# Nanobody design against ribosomal protein bL27

The target was the bacterial large ribosomal subunit protein bL27.

Target sequence: MLLQLQIQLFASKKGAGSTRNGRDSHSKRLGAKLSDGQFAKAGAIIYRQRGTKIHPGFNVGRGGDDTLFAKMSGIIKFEKKHGRKKVSVYLQ

Starting nanobody, numbered sequentially along the chain: QVQLQESGGGLVQPGGSLRLSCAASGRISSIDASSWFRQAPGKEREFVAVANFEDGRTFYADSVQGRFTVSRDDAKNTVYLQMNSLKPEDTAVYYCAIVLRPSPGRYYMYWGQGTQVTVSA

A model of the two together, with the target as the first chain:
Amino acid sequence: MLLQLQIQLFASKKGAGSTRNGRDSHSKRLGAKLSDGQFAKAGAIIYRQRGTKIHPGFNVGRGGDDTLFAKMSGIIKFEKKHGRKKVSVYLQ
Amino acid sequence: QVQLQESGGGLVQPGGSLRLSCAASGRISSIDASSWFRQAPGKEREFVAVANFEDGRTFYADSVQGRFTVSRDDAKNTVYLQMNSLKPEDTAVYYCAIVLRPSPGRYYMYWGQGTQVTVSA
Repeated sequence: MLLQLQIQLFASKKGAGSTRNGRDSHSKRLGAKLSDGQFAKAGAIIYRQRGTKIHPGFNVGRGGDDTLFAKMSGIIKFEKKHGRKKVSVYLQ
Repeated sequence: QVQLQESGGGLVQPGGSLRLSCAASGRISSIDASSWFRQAPGKEREFVAVANFEDGRTFYADSVQGRFTVSRDDAKNTVYLQMNSLKPEDTAVYYCAIVLRPSPGRYYMYWGQGTQVTVSA
């Protein structure tokens, strides 16, 4: 179990090594957790927010704390449509 | 090839429980994630639950939160949807989806055939 968690973190290591952990700790808890064009596995967290700054689009759900998550695996697309920002997951 | 077989549905009284199974066979690795959807007669398919088995995160539709639980038995290549405190509104065909990662950076999603759950007095 612990080794599998370490392997997961290692497999996504492109995000590792951020040097701004101190002052930005609180601001890094909110915002995009995956980028436009990235693959999201089902259940992945896409965006953390307070309130609905970004709305859930196709195959994206909203958790109890307004966190946006992938309902299905696919490619992330951040969009602005009719004045509203949203994020969708499209099947590849 | 990977094949999914769903089972565990049926007729149940309100307040009862069912456990749906979604078994994968064929050339498979461990199951990375699972999603469940359902479709009631005359309605669009709706999201029920998702579990990411690598990090342990789960999310549920508001209508099932606290009553349904997704789990996995990796030795049997099977995912489960435990449904408790069932209501007539839960009547639907339930579809499972399983995410496999056969190689780094490549994910495939496979769907089951659907299984009927009927909740009636």

All structures and outcomes here were predicted by a model, and none was verified by measurement.

## CDR3 and the target's M72–S73 loop

Round 1 made the edits D55->Q/M109->E. Binder D55, in CDR2, had no steady contact, while M109, in CDR3, lay against target M72 and S73. The variant was predicted to bind more tightly and became the parent sequence. The pose shifted, E109 formed a hydrogen bond to target S73, and Q55 grazed target G43, A44 and I45. A polar partner for the serine may have helped, although the two edits were not tested separately.

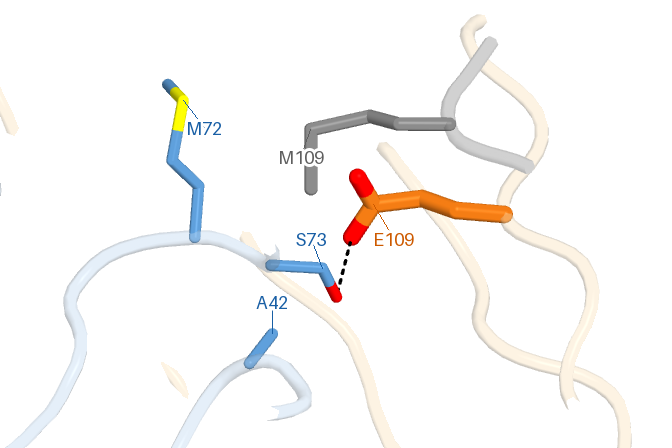
M109->E near target M72 and S73, with the old side chain in gray, the new one in orange and target residues in blue. Each close-up shows one of several predicted models, with close polar atoms joined by dashes; the description keeps to bonds found in a majority of the models.

## CDR1 and CDR2 against target A42, G43, F69 and K71

Round 2 tried S35->M/V50->T/R57->E. In CDR1, S35 had hydrogen-bonded to the backbone of target K71. In CDR2, V50 had nestled against target A42, G43 and F69, and R57 had rested on target I45, near the target's similarly charged R48. Predicted binding was far weaker, and no reliable pose emerged. Threonine has roughly valine's shape, so one possible cost was placing a hydroxyl on a nonpolar patch.

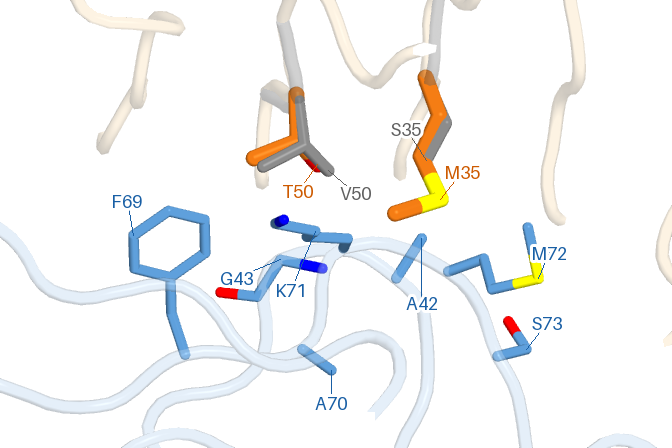
V50->T and S35->M beside target A42, G43, F69 and K71.

In round 3, S35->M/E109->N changed the residues that hydrogen-bonded to target K71 and S73. The pair was predicted to be tolerated, without a clear gain, and the parent sequence stayed. In a shifted pose, M35 touched target A42 and M72, and N109 kept a bond to target S73. Binder N52 gained a bond to the backbone of target A42, while framework F37 lost contact with target K71. The gains and losses plausibly cancelled.

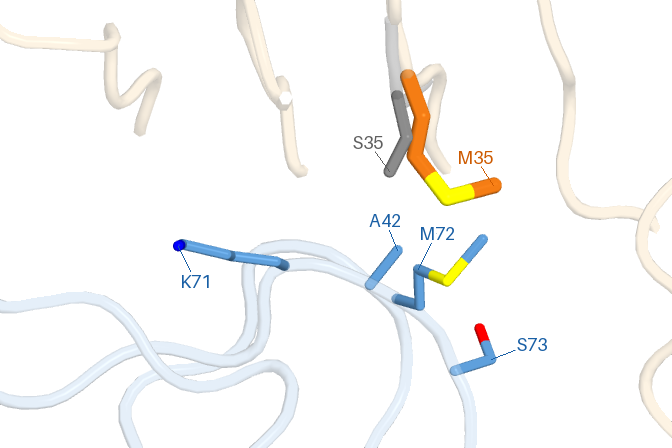
S35->M with target A42, K71 and M72.

Round 4 introduced V50->E/R57->W, replacing the valine on target A42, G43 and F69 and the arginine on target I45. Predicted affinity was much lower, and the complex could not be modelled with confidence. Burying a carboxylate where valine had been would be costly, though the bulky tryptophan may also have contributed.

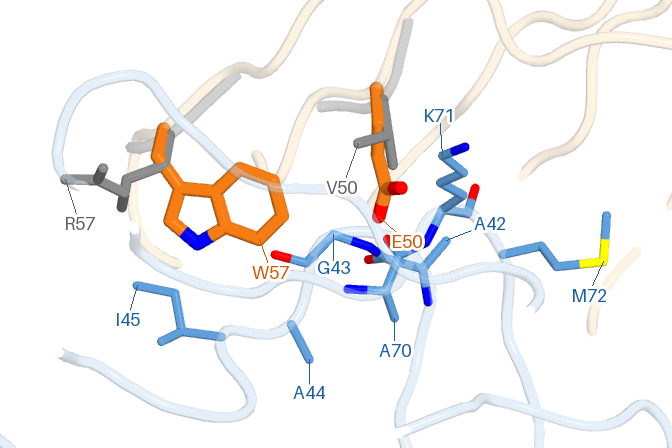
V50->E and R57->W near target A42, G43 and I45.

Round 5, V50->F/R57->Y/E109->T, put aromatic rings at the same two CDR2 contacts and replaced the glutamate bonded to target S73. The combination was predicted to be severely damaging and left the pose uncertain. Phenylalanine is nonpolar but much larger than valine, so crowding at binder position 50 was one possible cause.

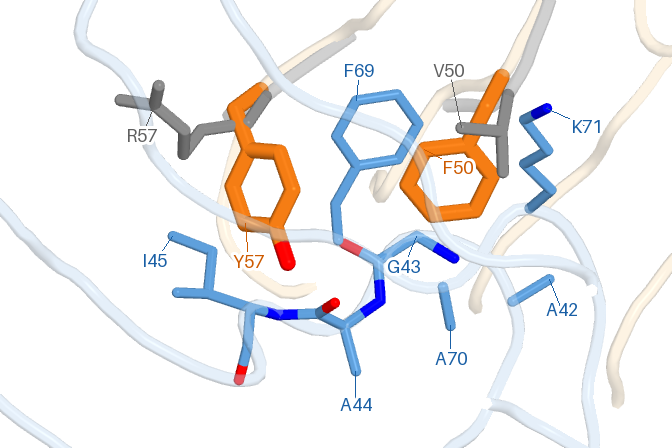
V50->F and R57->Y beside target G43, I45 and F69.

Round 6 combined V50->I/N52->Q/E109->T. Binder V50 had touched target A42, G43 and F69, N52 had touched target G43, and E109 had bonded to target S73. This variant was predicted to bind much more weakly. I50 retained valine's partners and Q52 bonded to the backbone of target A42, but the pose moved and T109 only brushed target S73. Binder S35 lost its hydrogen bond to target K71, and binder E54 its salt bridge to target K41. Slightly larger CDR2 side chains may have displaced the binder enough to break these links.

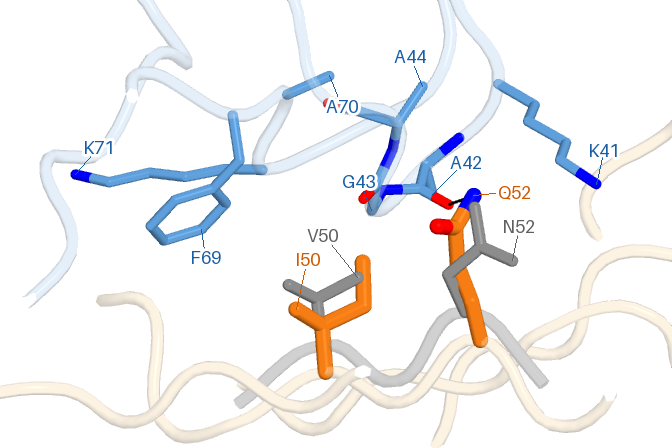
V50->I and N52->Q among target K41, A42, G43 and F69.

Round 7 made V50->L/N52->D/Y107->E. The first two residues had met the target around G43, and Y107, in CDR3, had leaned on target K41. Predicted binding was far weaker, with no dependable pose. Although glutamate could in principle pair with the lysine, that may not have offset the lost aromatic surface or an altered fit in CDR2.

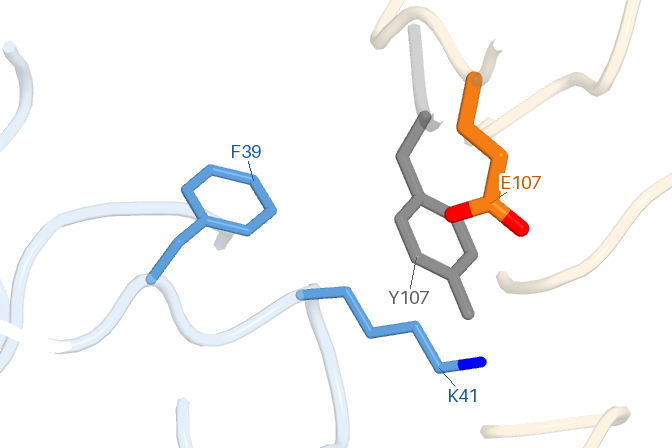
Y107->E next to target F39 and K41.

In round 8, Q55->Y/F59->K changed two CDR2 residues. Q55 had skimmed target G43, A44 and I45, and F59 had pressed against target G63 and F69. The edits were predicted to be strongly damaging, and the binder could not be placed reliably. Losing the contact between two phenylalanines seemed a likelier cause than changing the peripheral glutamine.

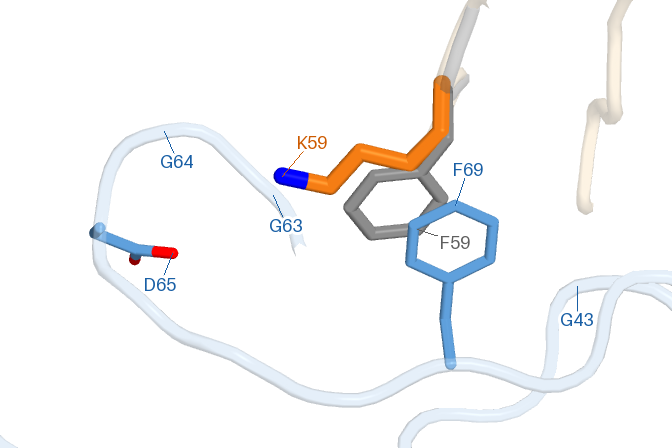
F59->K near target G63 and F69.

Round 9 tested S35->R/V50->P, at the serine bonded to target K71 and the valine facing target A42, G43 and F69. Predicted affinity was far lower, and the pose was unresolved. Arginine may have been hard to accommodate near the target lysine, and proline, which lacks a backbone NH, could have distorted the binder's strand.

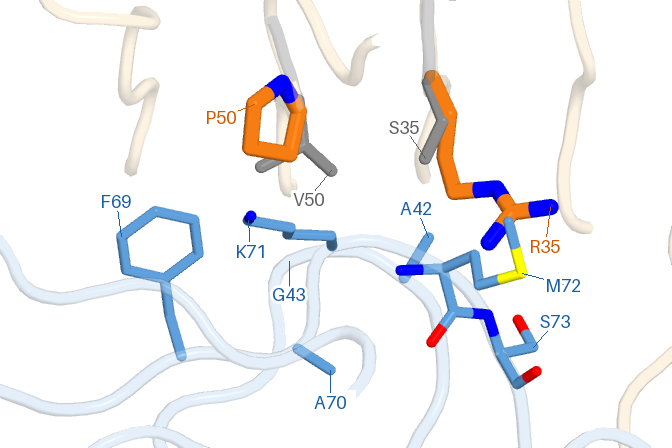
V50->P and S35->R with target A42, F69, K71 and M72.

Round 10, S35->K/E109->N, again replaced the hydrogen-bonding partners of target K71 and S73. The variant was predicted to bind far more weakly and had no trustworthy pose. It differed from the tolerated round 3 variant only in having lysine instead of methionine at position 35. Both side chains are long and flexible, which suggested that the positive charge was the problem.

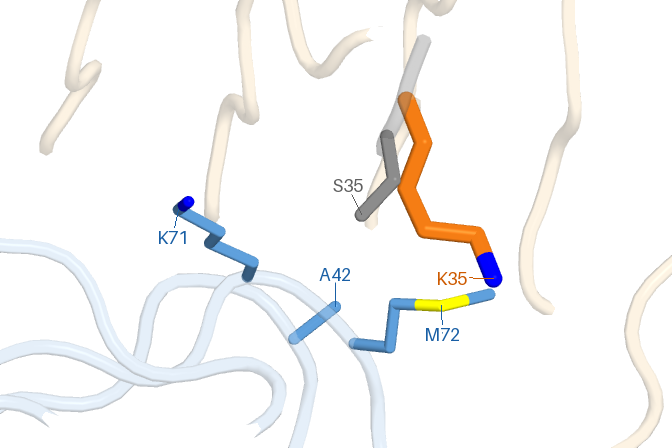
S35->K beside target A42, K71 and M72.

## CDR2 between target K41 and F69

Round 11 made S35->A/E54->M/F59->I. Binder S35 had bonded to the backbone of target K71, E54 had formed a salt bridge with target K41, and F59 had contacted target G63 and F69. Predicted binding was much weaker, and no convincing complex formed. A hydroxyl, a negative charge and an aromatic ring were removed together, and any of these losses could have mattered.

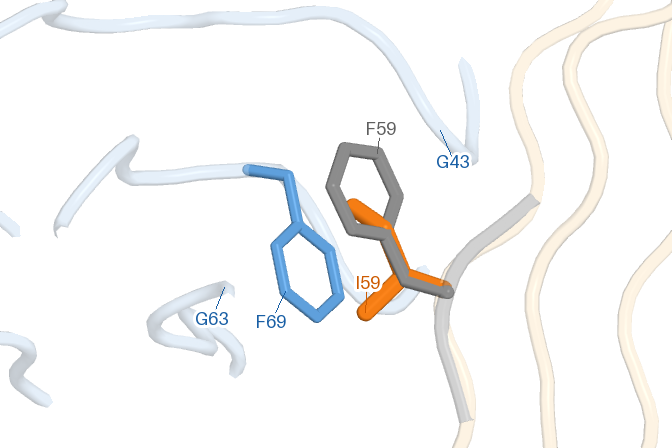
F59->I near target G43, G63 and F69.

In round 12, E54->D/Q55->E shortened the acid paired with target K41 and added a charge where glutamine had lightly touched target G43, A44 and I45. The pair was predicted to be advantageous and entered the parent sequence. D54 kept the salt bridge, E55 had no lasting contact, and binder N52 gained a hydrogen bond to the backbone of target A42. The loop may have settled better, or extra negative charge may have suited this basic target.

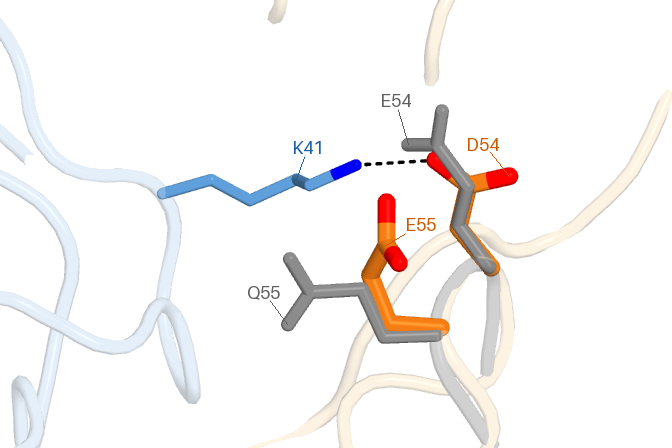
E54->D and Q55->E with target K41.

Round 13 tried V50->L/F59->S. Both old residues had touched target F69, and the valine had also met target A42 and G43. Predicted affinity was much lower than for the new parent sequence, and the pose was undetermined. A larger side chain at one position and a small polar one at the other probably spoiled the fit around the target's ring.

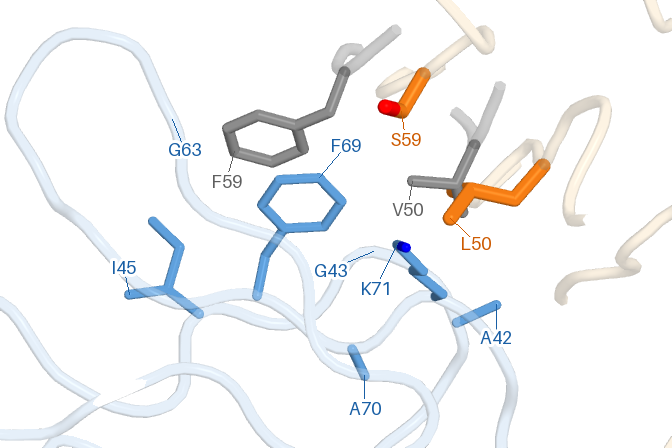
V50->L and F59->S around target A42, G43 and F69.

## The CDR3 edge and the central patch

Round 14 introduced V99->L/Y108->R/E109->R in CDR3. V99 had touched target K41, Y108 had no steady partner, and E109 had bonded to both the backbone and side chain of target S73. The variant was predicted to bind more tightly and became the parent sequence. In a shifted pose, L99 spanned target K41 and S73, and R109 kept the serine bonds while reaching target M72 and L91. R108 had no steady partner either. Binder Y107 gained a hydrogen bond to target K41, which binder A33 no longer touched. The longer side chains may have extended the packing, but no single edit could be credited.

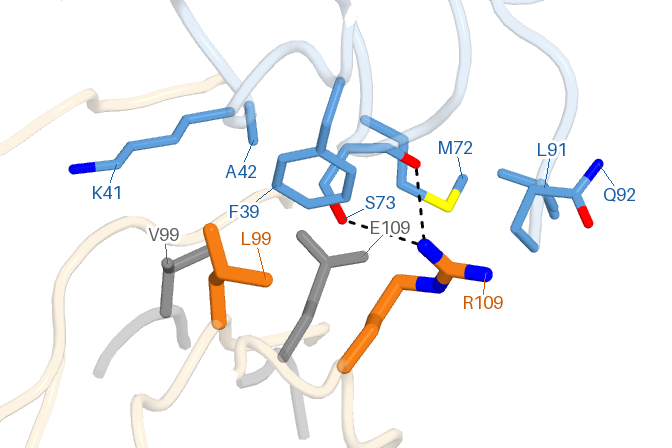
E109->R and V99->L with target K41, M72, S73 and L91.

Round 15, A33->P/V50->S, altered the CDR1 alanine on target A42 and the valine on target A42, G43 and F69. Predicted binding was far weaker, with no reliable placement of the binder. Serine probably covered the nonpolar patch poorly, and proline may have strained CDR1.

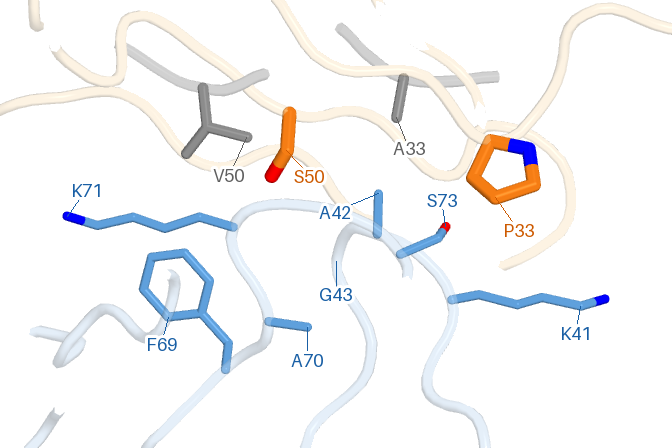
V50->S and A33->P beside target A42, G43 and F69.

Round 16 made S34->A/G56->R/R109->E. Binder S34 and G56 had no stable contacts, whereas R109 had bonded to target S73 and lain along target M72 and L91. Predicted affinity was about unchanged, and the parent sequence was kept. A34 and R56 also lacked stable contacts, E109 preserved the bonds to target S73, and binder L99 lost touch with that serine. Arginine's extra packing therefore seemed dispensable, unless the other edits compensated.

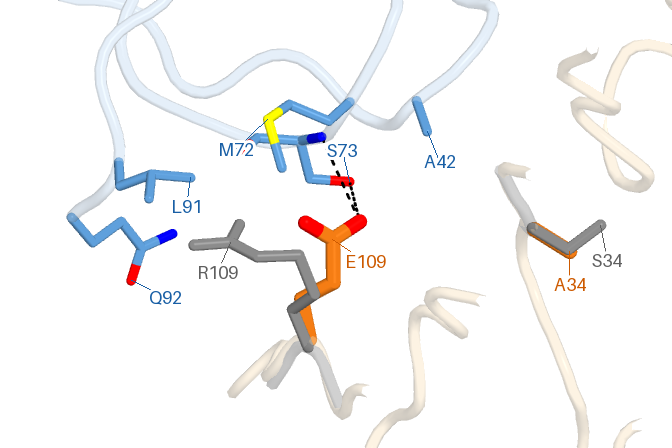
R109->E and S34->A near target A42, M72, S73 and L91.

Round 17 tested N52->L/F59->V. N52 had touched target G43 and bonded to the backbone of target A42, while F59 had rested on target I45 and F69. The edits were predicted to be highly damaging and gave no clear pose. Leucine's side chain cannot form that hydrogen bond and valine has less reach than phenylalanine, so both could have contributed.

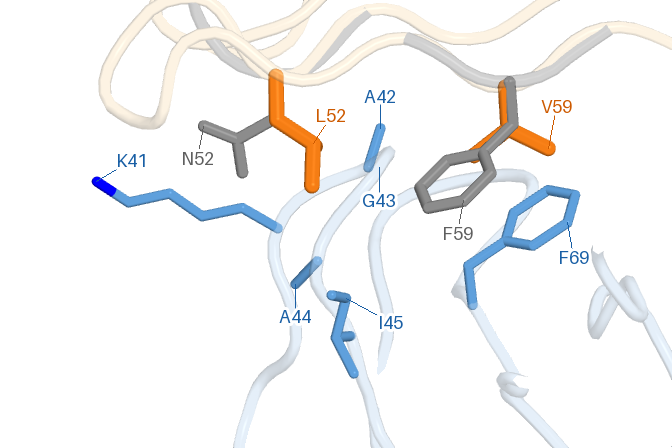
N52->L and F59->V with target A42, G43, I45 and F69.

In round 18, F59->S/R109->Y replaced the ring on target I45 and F69 and the arginine on target M72, S73 and L91. The variant was predicted to bind much more weakly. S59 touched only target F69. Y109 kept the bonds to target S73 and contact with target M72, but not L91, and binder Y107 lost its bond to target K41. Reduced nonpolar contact at position 59 was a plausible cause, consistent with the other substitutions there.

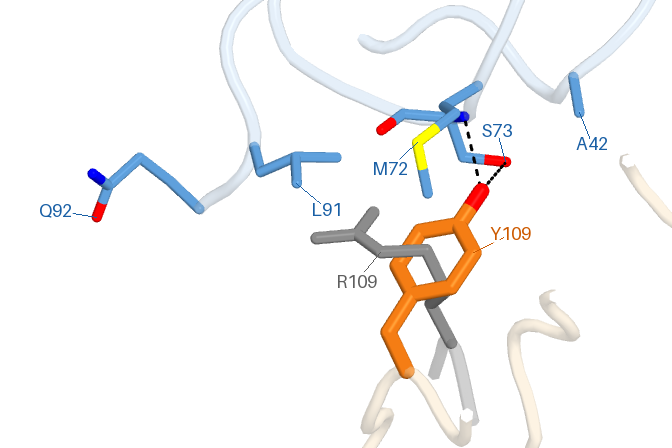
R109->Y beside target M72, S73 and L91.

## The whole interface

The best design came from round 14 and was predicted to bind far more tightly than the start, with a confidently modelled interface. It carried the edits of rounds 1, 12 and 14, which amounted to E54->D/D55->E/V99->L/Y108->R/M109->R.

Final sequence: QVQLQESGGGLVQPGGSLRLSCAASGRISSIDASSWFRQAPGKEREFVAVANFDEGRTFYADSVQGRFTVSRDDAKNTVYLQMNSLKPEDTAVYYCAILLRPSPGRYRRYWGQGTQVTVSA

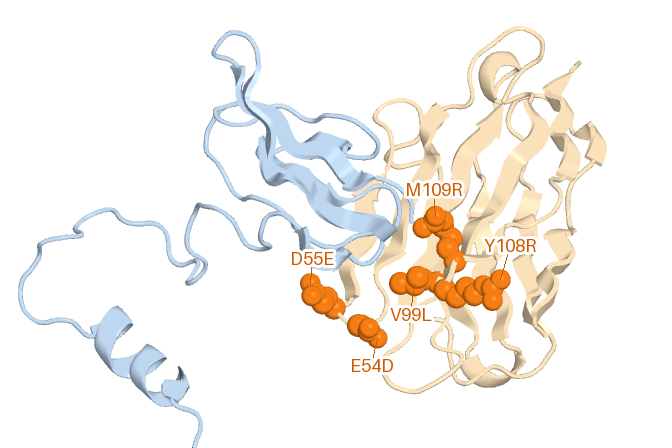
The final complex, with the target in pale blue, the binder in pale orange and side chains that differ from the start as orange spheres.

The predictions favored a closely fitted nonpolar center: a small branched V50 on target A42, G43 and F69, and an aromatic F59 on target I45 and F69. The unedited framework aromatics F37, F47 and W111 covered target F69, K71 and M72. Around this center, the small polar binder residues S35 and N52 bonded to the target backbone. Target K41 was held by binder acids D32 and D54 and flanked by binder L99 and Y107. Binder position 109 suited a polar side chain able to bond to target S73, with either charge accepted.

The predictions argued against a positive charge at binder position 35, against replacing N52 or the ring of F59, and against making V50 larger, polar or proline. Every variant altered at binder position 50, 52 or 59 had far weaker predicted binding, although each also carried other edits. The favored approach was to preserve that center and adjust the edges of CDR2 and CDR3.